The starting design was a 94-residue minibinder that laid helices 1 and 4 against a putative PEP-CTERM system TPR-repeat lipoprotein from Salinivirgaceae. All structures and binding effects here are model predictions, and experiments might show otherwise.

Target: MDKALRKEKIYNLIENYNLEEALHEIDEILKQNSQDIDALCFKGKILTKQQQYGDALNIYKHVLRIDPDHEKATTSINMINNILKIRRTFYFENTYTDDELYS

Starting binder: GKMTKENFVELAEALLNFLRERFEPKFVEAMKEFFEDLLEIFEEEGLNVKEIDKYMNEHYKKFSKPYPEYRRIFRKIKALIIDALEDMEEEEDD

Backbone model:
Amino acid sequence: MDKALRKEKIYNLIENYNLEEALHEIDEILKQNSQDIDALCFKGKILTKQQQYGDALNIYKHVLRIDPDHEKATTSINMINNILKIRRTFYFENTYTDDELYS
Amino acid sequence: GKMTKENFVELAEALLNFLRERFEPKFVEAMKEFFEDLLEIFEEEGLNVKEIDKYMNEHYKKFSKPYPEYRRIFRKIKALIIDALEDMEEEEDD
């Protein structure tokens, strides 16, 4: 299967939420070439959808070590950092705790 | 790079997941509706600080009247969205 068709297959798998099958294809590519930027980006996208933000961040940082000007990796890291900031902000917020104490 | 529609959807989904763990389902449903309205604005006009602030101020009663105890949380969500938009419009580290 040529490289462009394989990339299109993976893209379609992700868009149809066949994430396990997409990961299998991605991991096969990375086993043969651990520096494949397109495969790394696909994996980062899946990890983000699975809310594995630490692992997604590490994947996109790997992309930037290969190509420091990579736009998608840069914006994805920035977005993930904002998600983590939001998580920290809401760590202690909870309406069930406050409302239950005063109801 | 600037925040894309895909980035905004991912941010909204993450926020809804955090809210679902900590807040009443009715408030979470109200916030989901709020994000759906913002996505529509994003597709039509692009998303910027003034438009978000305008929308949130115009629709504050929709979110605060049924749940006045959530006013502080809604203001915090507004601030977080604005902060993320400003951060994603520039190439500065967080």
């Amino acid at each position: 299967m040529d490289k462009a068709l394989r990339k299109e297959k993976i893209y379609n798998l992700i868009e149809n939420y066949n994430l396990e099958e997409a990961l299998h294809e991605i991991d096969e590519i990375l086993k043969q070439n651990s520096q494949d930027i397109d495969a790394l980006c696909f994996k980062g996208k899946i990890l983000t959808k699975q809310q594995q933000y630490g692992d997604a961040l590490n994947i996109y940082k790997h992309v930037l070590r290969i190509d420091p000007d990579h736009e998608k990796a840069t914006t994805s890291i920035n977005m993930i950092n904002n998600i983590l900031k939001i998580r920290r902000t809401f760590y202690f917020e909870n309406t069930y705790t406050d409302d239950e104490l005063y109801s | 790079g600037k925040m894309t529609k895909e980035n905004f959807v991912e941010l909204a989904e993450a926020l809804l997941n955090f809210l679902r763990e900590r807040f009443e389902p009715k408030f979470v449903e109200a916030m989901k509706e709020f994000f759906e309205d913002l996505l529509e604005i994003f597709e039509e006009e692009g998303l910027n600080v003034k438009e978000i602030d305008k929308y949130m101020n115009e629709h504050y009663k929709k979110f605060s009247k049924p749940y006045p105890e959530y006013r502080r949380i809604f203001r915090k969500i507004k601030a977080l969205i604005i902060d993320a938009l400003e951060d994603m419009e520039e190439e500065e580290d967080d």

The binder's A14, F18, I77, L80 and M88 covered a hydrophobic strip formed by target M79, I83, I86 and F90. Salt bridges flanked it, including one from binder E6 to target K45. Each round altered the incumbent, the best design so far.

## Round 1: position 24

E to P at position 24 replaced a loop residue that touched target Y96 and made a backbone hydrogen bond to target T95. The predicted consequence for binding was negligible, and the incumbent stayed. Proline kept neither contact, suggesting that they contributed little.

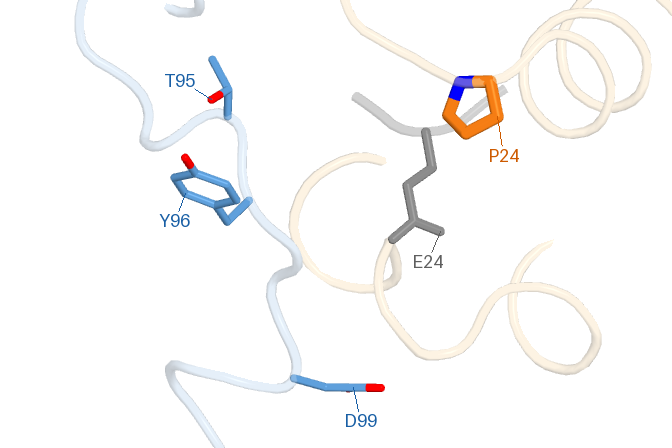
E to P at position 24 near target T95, Y96 and D99, with the old side chain gray, the new one orange and target residues blue. Throughout, dashed lines are the polar contacts of just the one model drawn; only those that persist from model to model count as bonds in the text.

## Round 2: position 94

D to E at position 94 lengthened the binder's last residue, which had no lasting target contact. This appeared to leave modelled binding unchanged and was not kept. Glutamate likewise found no partner.

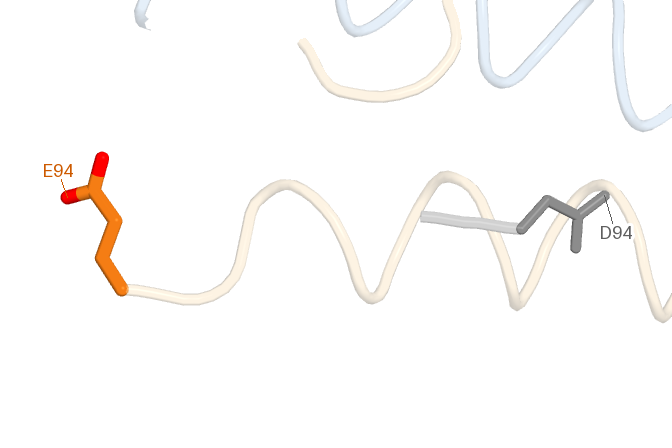
D to E at position 94, with the old binder laid onto the new pose and no target residue nearby.

## Round 3: position 19

L to Q at position 19 changed a helix 1 residue with no regular partner on the target. The variant was predicted to bind less tightly and was dropped. It could not be placed reliably; perhaps leucine supported the binder's own fold.

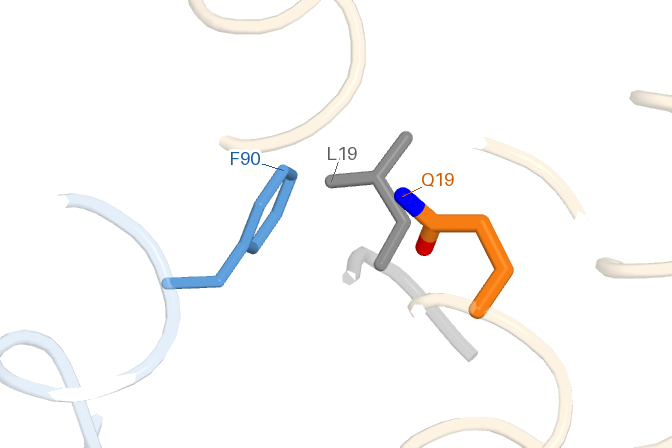
L to Q at position 19, near target F90.

## Round 4: positions 6 and 87

E to M at position 6 came with D to E at position 87. The old residues formed, respectively, a salt bridge with target K45 and a hydrogen bond to target N82. Predicted affinity sank below the incumbent's. The rejected variant had no dependable pose, and disturbing either polar contact could have been responsible.

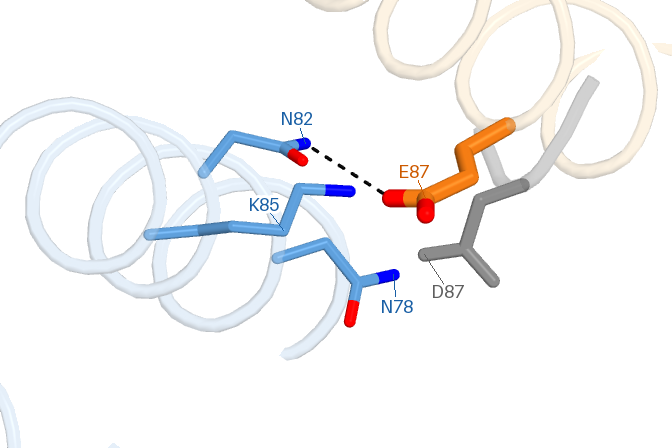
D to E at position 87, near target N78, N82 and K85.

## Round 5: position 15

L to M at position 15 replaced a helix 1 residue that grazed target I86 and F90. The computed result was a gain, making this the incumbent. Methionine settled against target I86, plausibly because its flexible chain reached further. Elsewhere, binder E10 gained target T48, while binder F23 lost target F90.

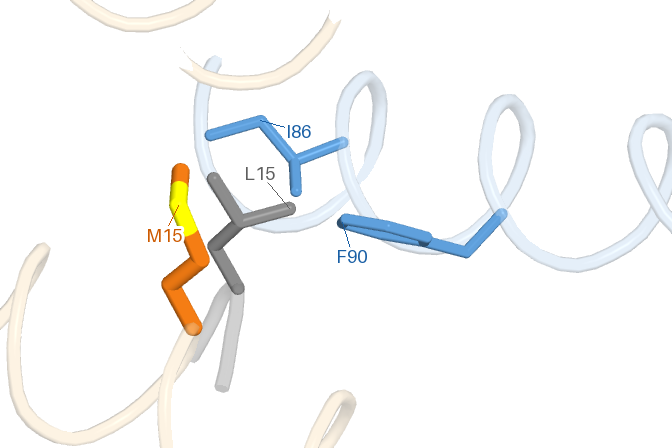
L to M at position 15, near target I86 and F90.

## Round 6: positions 22 and 80

R to M at position 22 accompanied L to H at position 80. Arginine had brushed target F90, while leucine covered target I86, T89 and F90. Modelled binding appeared unaffected, so neither was kept. Histidine held only I86 and T89, but methionine met target F90, Y91 and N94, possibly compensating.

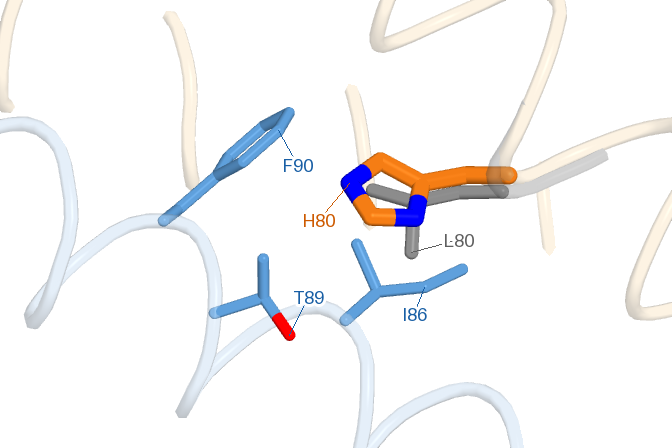
L to H at position 80, near target I86, T89 and F90.

## Round 7: position 80

L to K at position 80 changed that same helix 4 leucine alone. The variant was expected to bind less tightly and was discarded. Like histidine, lysine kept target I86 and T89 but lost F90. Charge beside the hydrophobic strip, with no methionine at binder position 22 to compensate, may explain the difference.

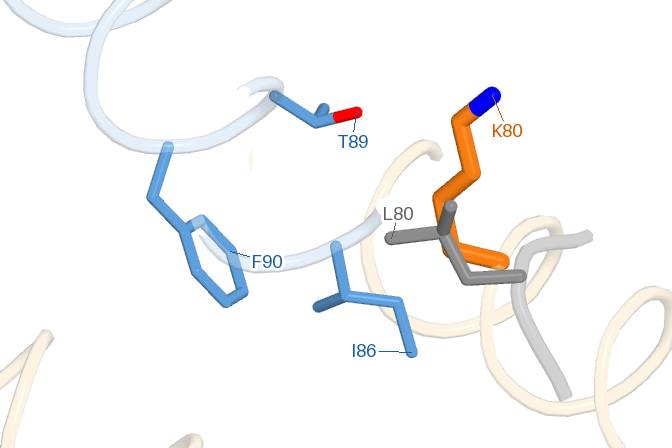
L to K at position 80, near target I86, T89 and F90.

## Round 8: position 10

E to F at position 10 replaced a helix 1 residue resting against target T48. Predicted affinity stayed level, and the incumbent remained. Phenylalanine reached target K45, T48, K49 and M79, but binder E13 lost its salt bridge to K49, perhaps cancelling any benefit.

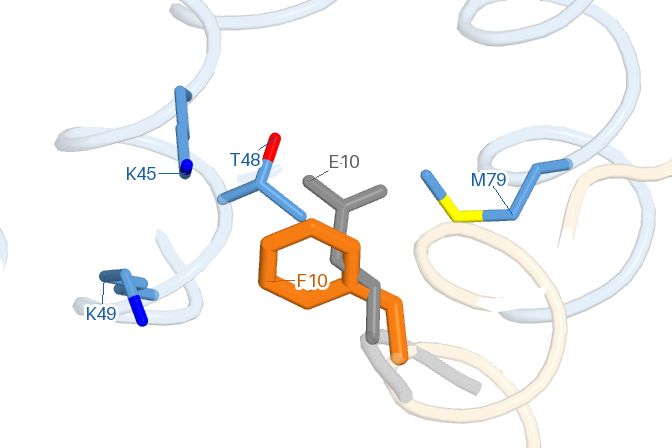
E to F at position 10, near target K45, T48, K49 and M79.

## Round 9: positions 2 and 11

K to R at position 2 joined L to K at position 11. The loop lysine had skimmed target T75, and the helix 1 leucine target M79, I83 and I86. The predicted consequence was a large loss, and both were dropped. No reliable pose emerged. A charge facing the hydrophobic strip was the likelier cause, though it was not tested alone.

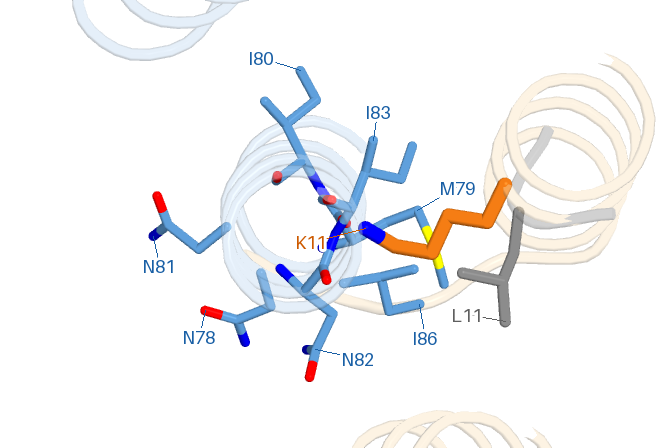
L to K at position 11, laid onto the earlier pose, near target M79, I83 and I86.

## Round 10: position 77

I to E at position 77 altered a helix 4 residue lying against target F90. This appeared to impair modelled binding severely and was rejected. The binder's placement became uncertain, probably because a carboxylate substituted poorly for hydrocarbon against an aromatic ring.

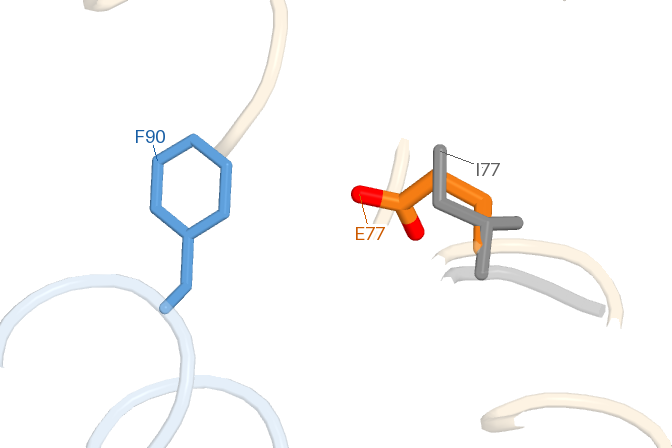
I to E at position 77, near target F90.

## Round 11: positions 10 and 15

E to R at position 10 and M to Q at position 15 replaced residues touching target T48 and I86, respectively. The variant was predicted to bind far less tightly and was set aside. It lacked a trustworthy pose. Arginine may have repelled nearby target lysines, glutamine may have been too polar for I86, or both.

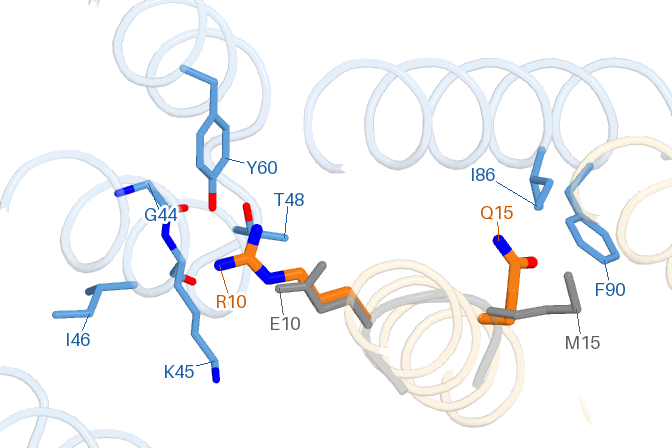
E to R at position 10 and M to Q at position 15, laid onto the earlier pose, near target K45, T48, I86 and F90.

## Round 12: position 6

E to A at position 6 shortened a residue then bridging target K45 and K72. Computed affinity fell below the incumbent's, so glutamate stayed. Alanine made no lasting contact, and binder N7 and E10 lost packing against target M79 and T48. Consistent with round 4, the acid seemed to anchor this end of helix 1.

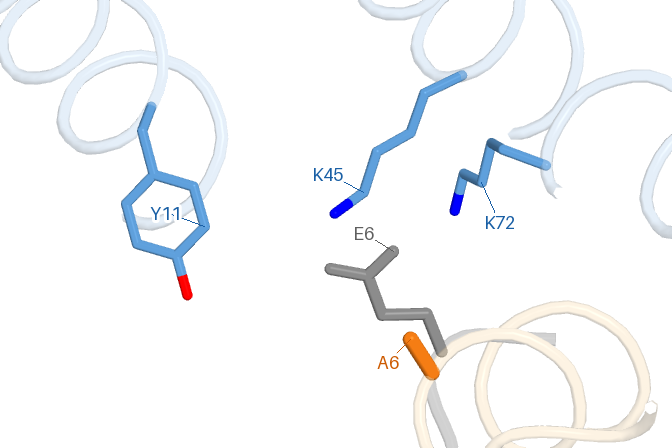
E to A at position 6, near target Y11, K45 and K72.

## Round 13: positions 11 and 83

L to P at position 11 came with D to N at position 83. Leucine had lightly touched target M79, I83 and I86, and aspartate target N82 and K85. The modelled result was a large loss, and neither was retained. No pose was convincing. Proline probably disrupted helix 1, although the asparagine could have contributed.

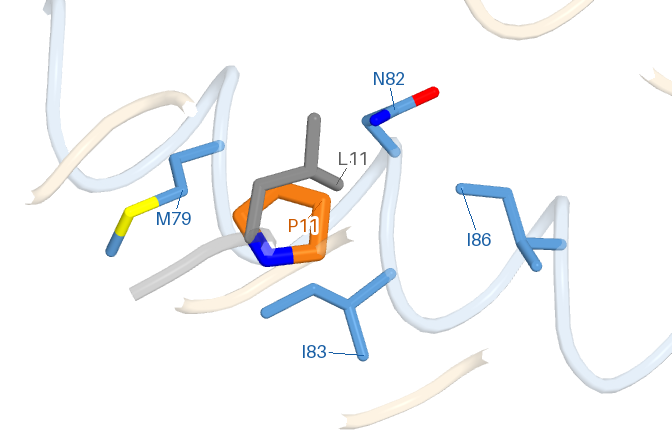
L to P at position 11, near target M79, N82, I83 and I86.

## Round 14: position 11

L to F at position 11 changed only that leucine, with its glancing contacts to target M79, I83 and I86. This appeared to improve predicted binding and became the incumbent. Phenylalanine pressed against those same residues, suggesting room for a larger hydrophobic group. The pose shifted, bringing binder M15 against target I83 and binder E21 into a salt bridge with target R87, while binder R72 lost target E93.

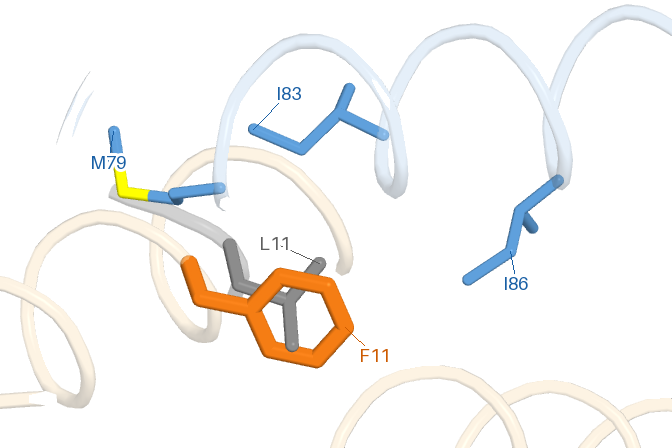
L to F at position 11, near target M79, I83 and I86.

## Round 15: position 84

A to V at position 84 enlarged a helix 4 residue abutting target N82. The variant was expected to bind far less tightly and was discarded. Valine still touched N82, but the pose moved and binder M15 lost target I83. The branched side chain may have wedged the helices apart.

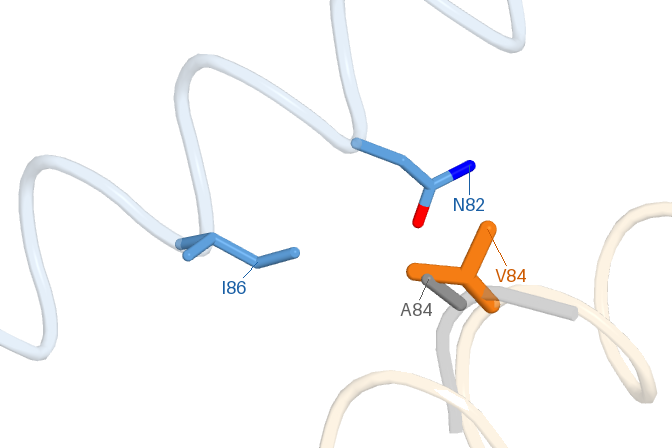
A to V at position 84, near target N82 and I86.

## Round 16: positions 22 and 73

R to Y at position 22 accompanied I to A at position 73. In the incumbent, arginine grazed target Y96 and isoleucine rested on target F90. Predicted affinity rose, and both were carried forward. Tyrosine took up contact with F90, while alanine only brushed target L101. Binder N7, N17 and A84 gained target M79, Q51 and I86, respectively. Aromatic packing may have helped, but neither substitution was isolated.

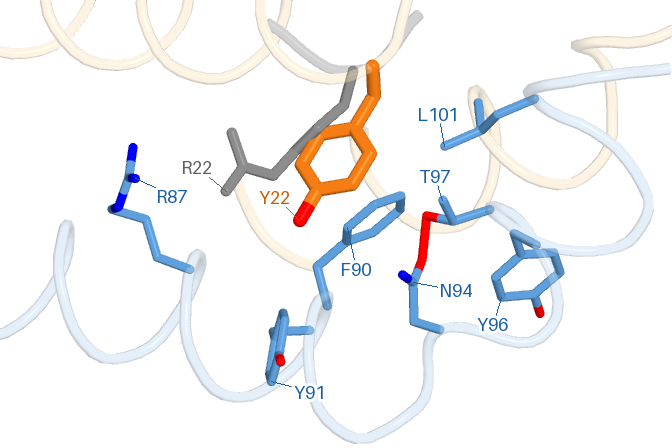
R to Y at position 22, near target R87, F90, Y91 and Y96.

## Round 17: positions 9 and 91

V to K at position 9 and E to F at position 91 changed helical residues without lasting target contacts. They made no clear difference to computed binding and were not kept. Lysine found no partner, whereas phenylalanine reached target T74 and N78. Losses between binder E6 and target K72, and between binder N7 and target T75 and S76, may have offset this.

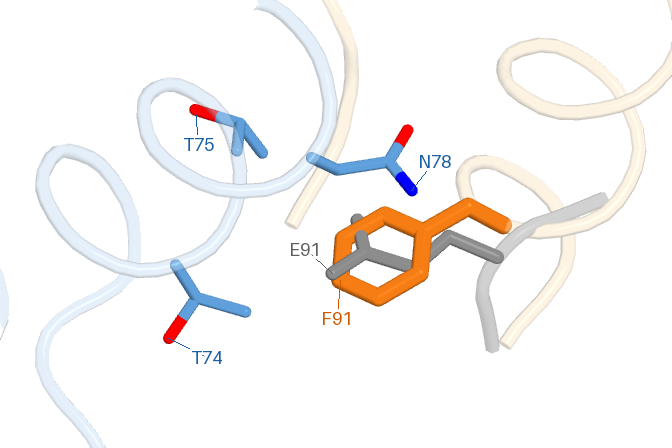
E to F at position 91, near target T74, T75 and N78.

## What the target favored

The best design came from round 16. It carried F11, M15, Y22 and A73, and its predicted binding was far better than the starting design's.

Final binder: GKMTKENFVEFAEAMLNFLREYFEPKFVEAMKEFFEDLLEIFEEEGLNVKEIDKYMNEHYKKFSKPYPEYRRAFRKIKALIIDALEDMEEEEDD

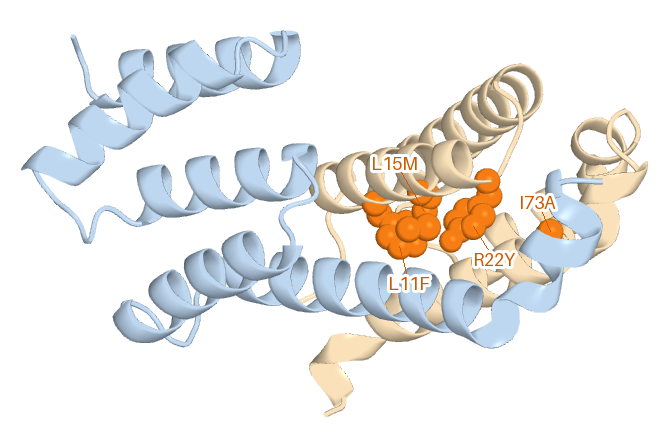
The final complex, with the target pale blue, the binder pale orange and side chains that differ from the start as orange spheres.

The predictions favored hydrophobic cover for target M79, I83, I86 and F90: on the binder, an aromatic ring at position 11, methionine at 15, and aliphatic residues at 77 and 80, alongside the untested F18. Tyrosine at 22 with alanine at 73 was favored as a pair. At the rim, an acid at binder position 6 suited target K45 and K72, while binder E10, E13 and E21 also met basic target residues.

The predictions argued against charged or strongly polar groups facing the strip, proline within helix 1, a polar replacement for binder L19, and added bulk at binder position 84. Changes at the periphery offered little, even when they added contacts.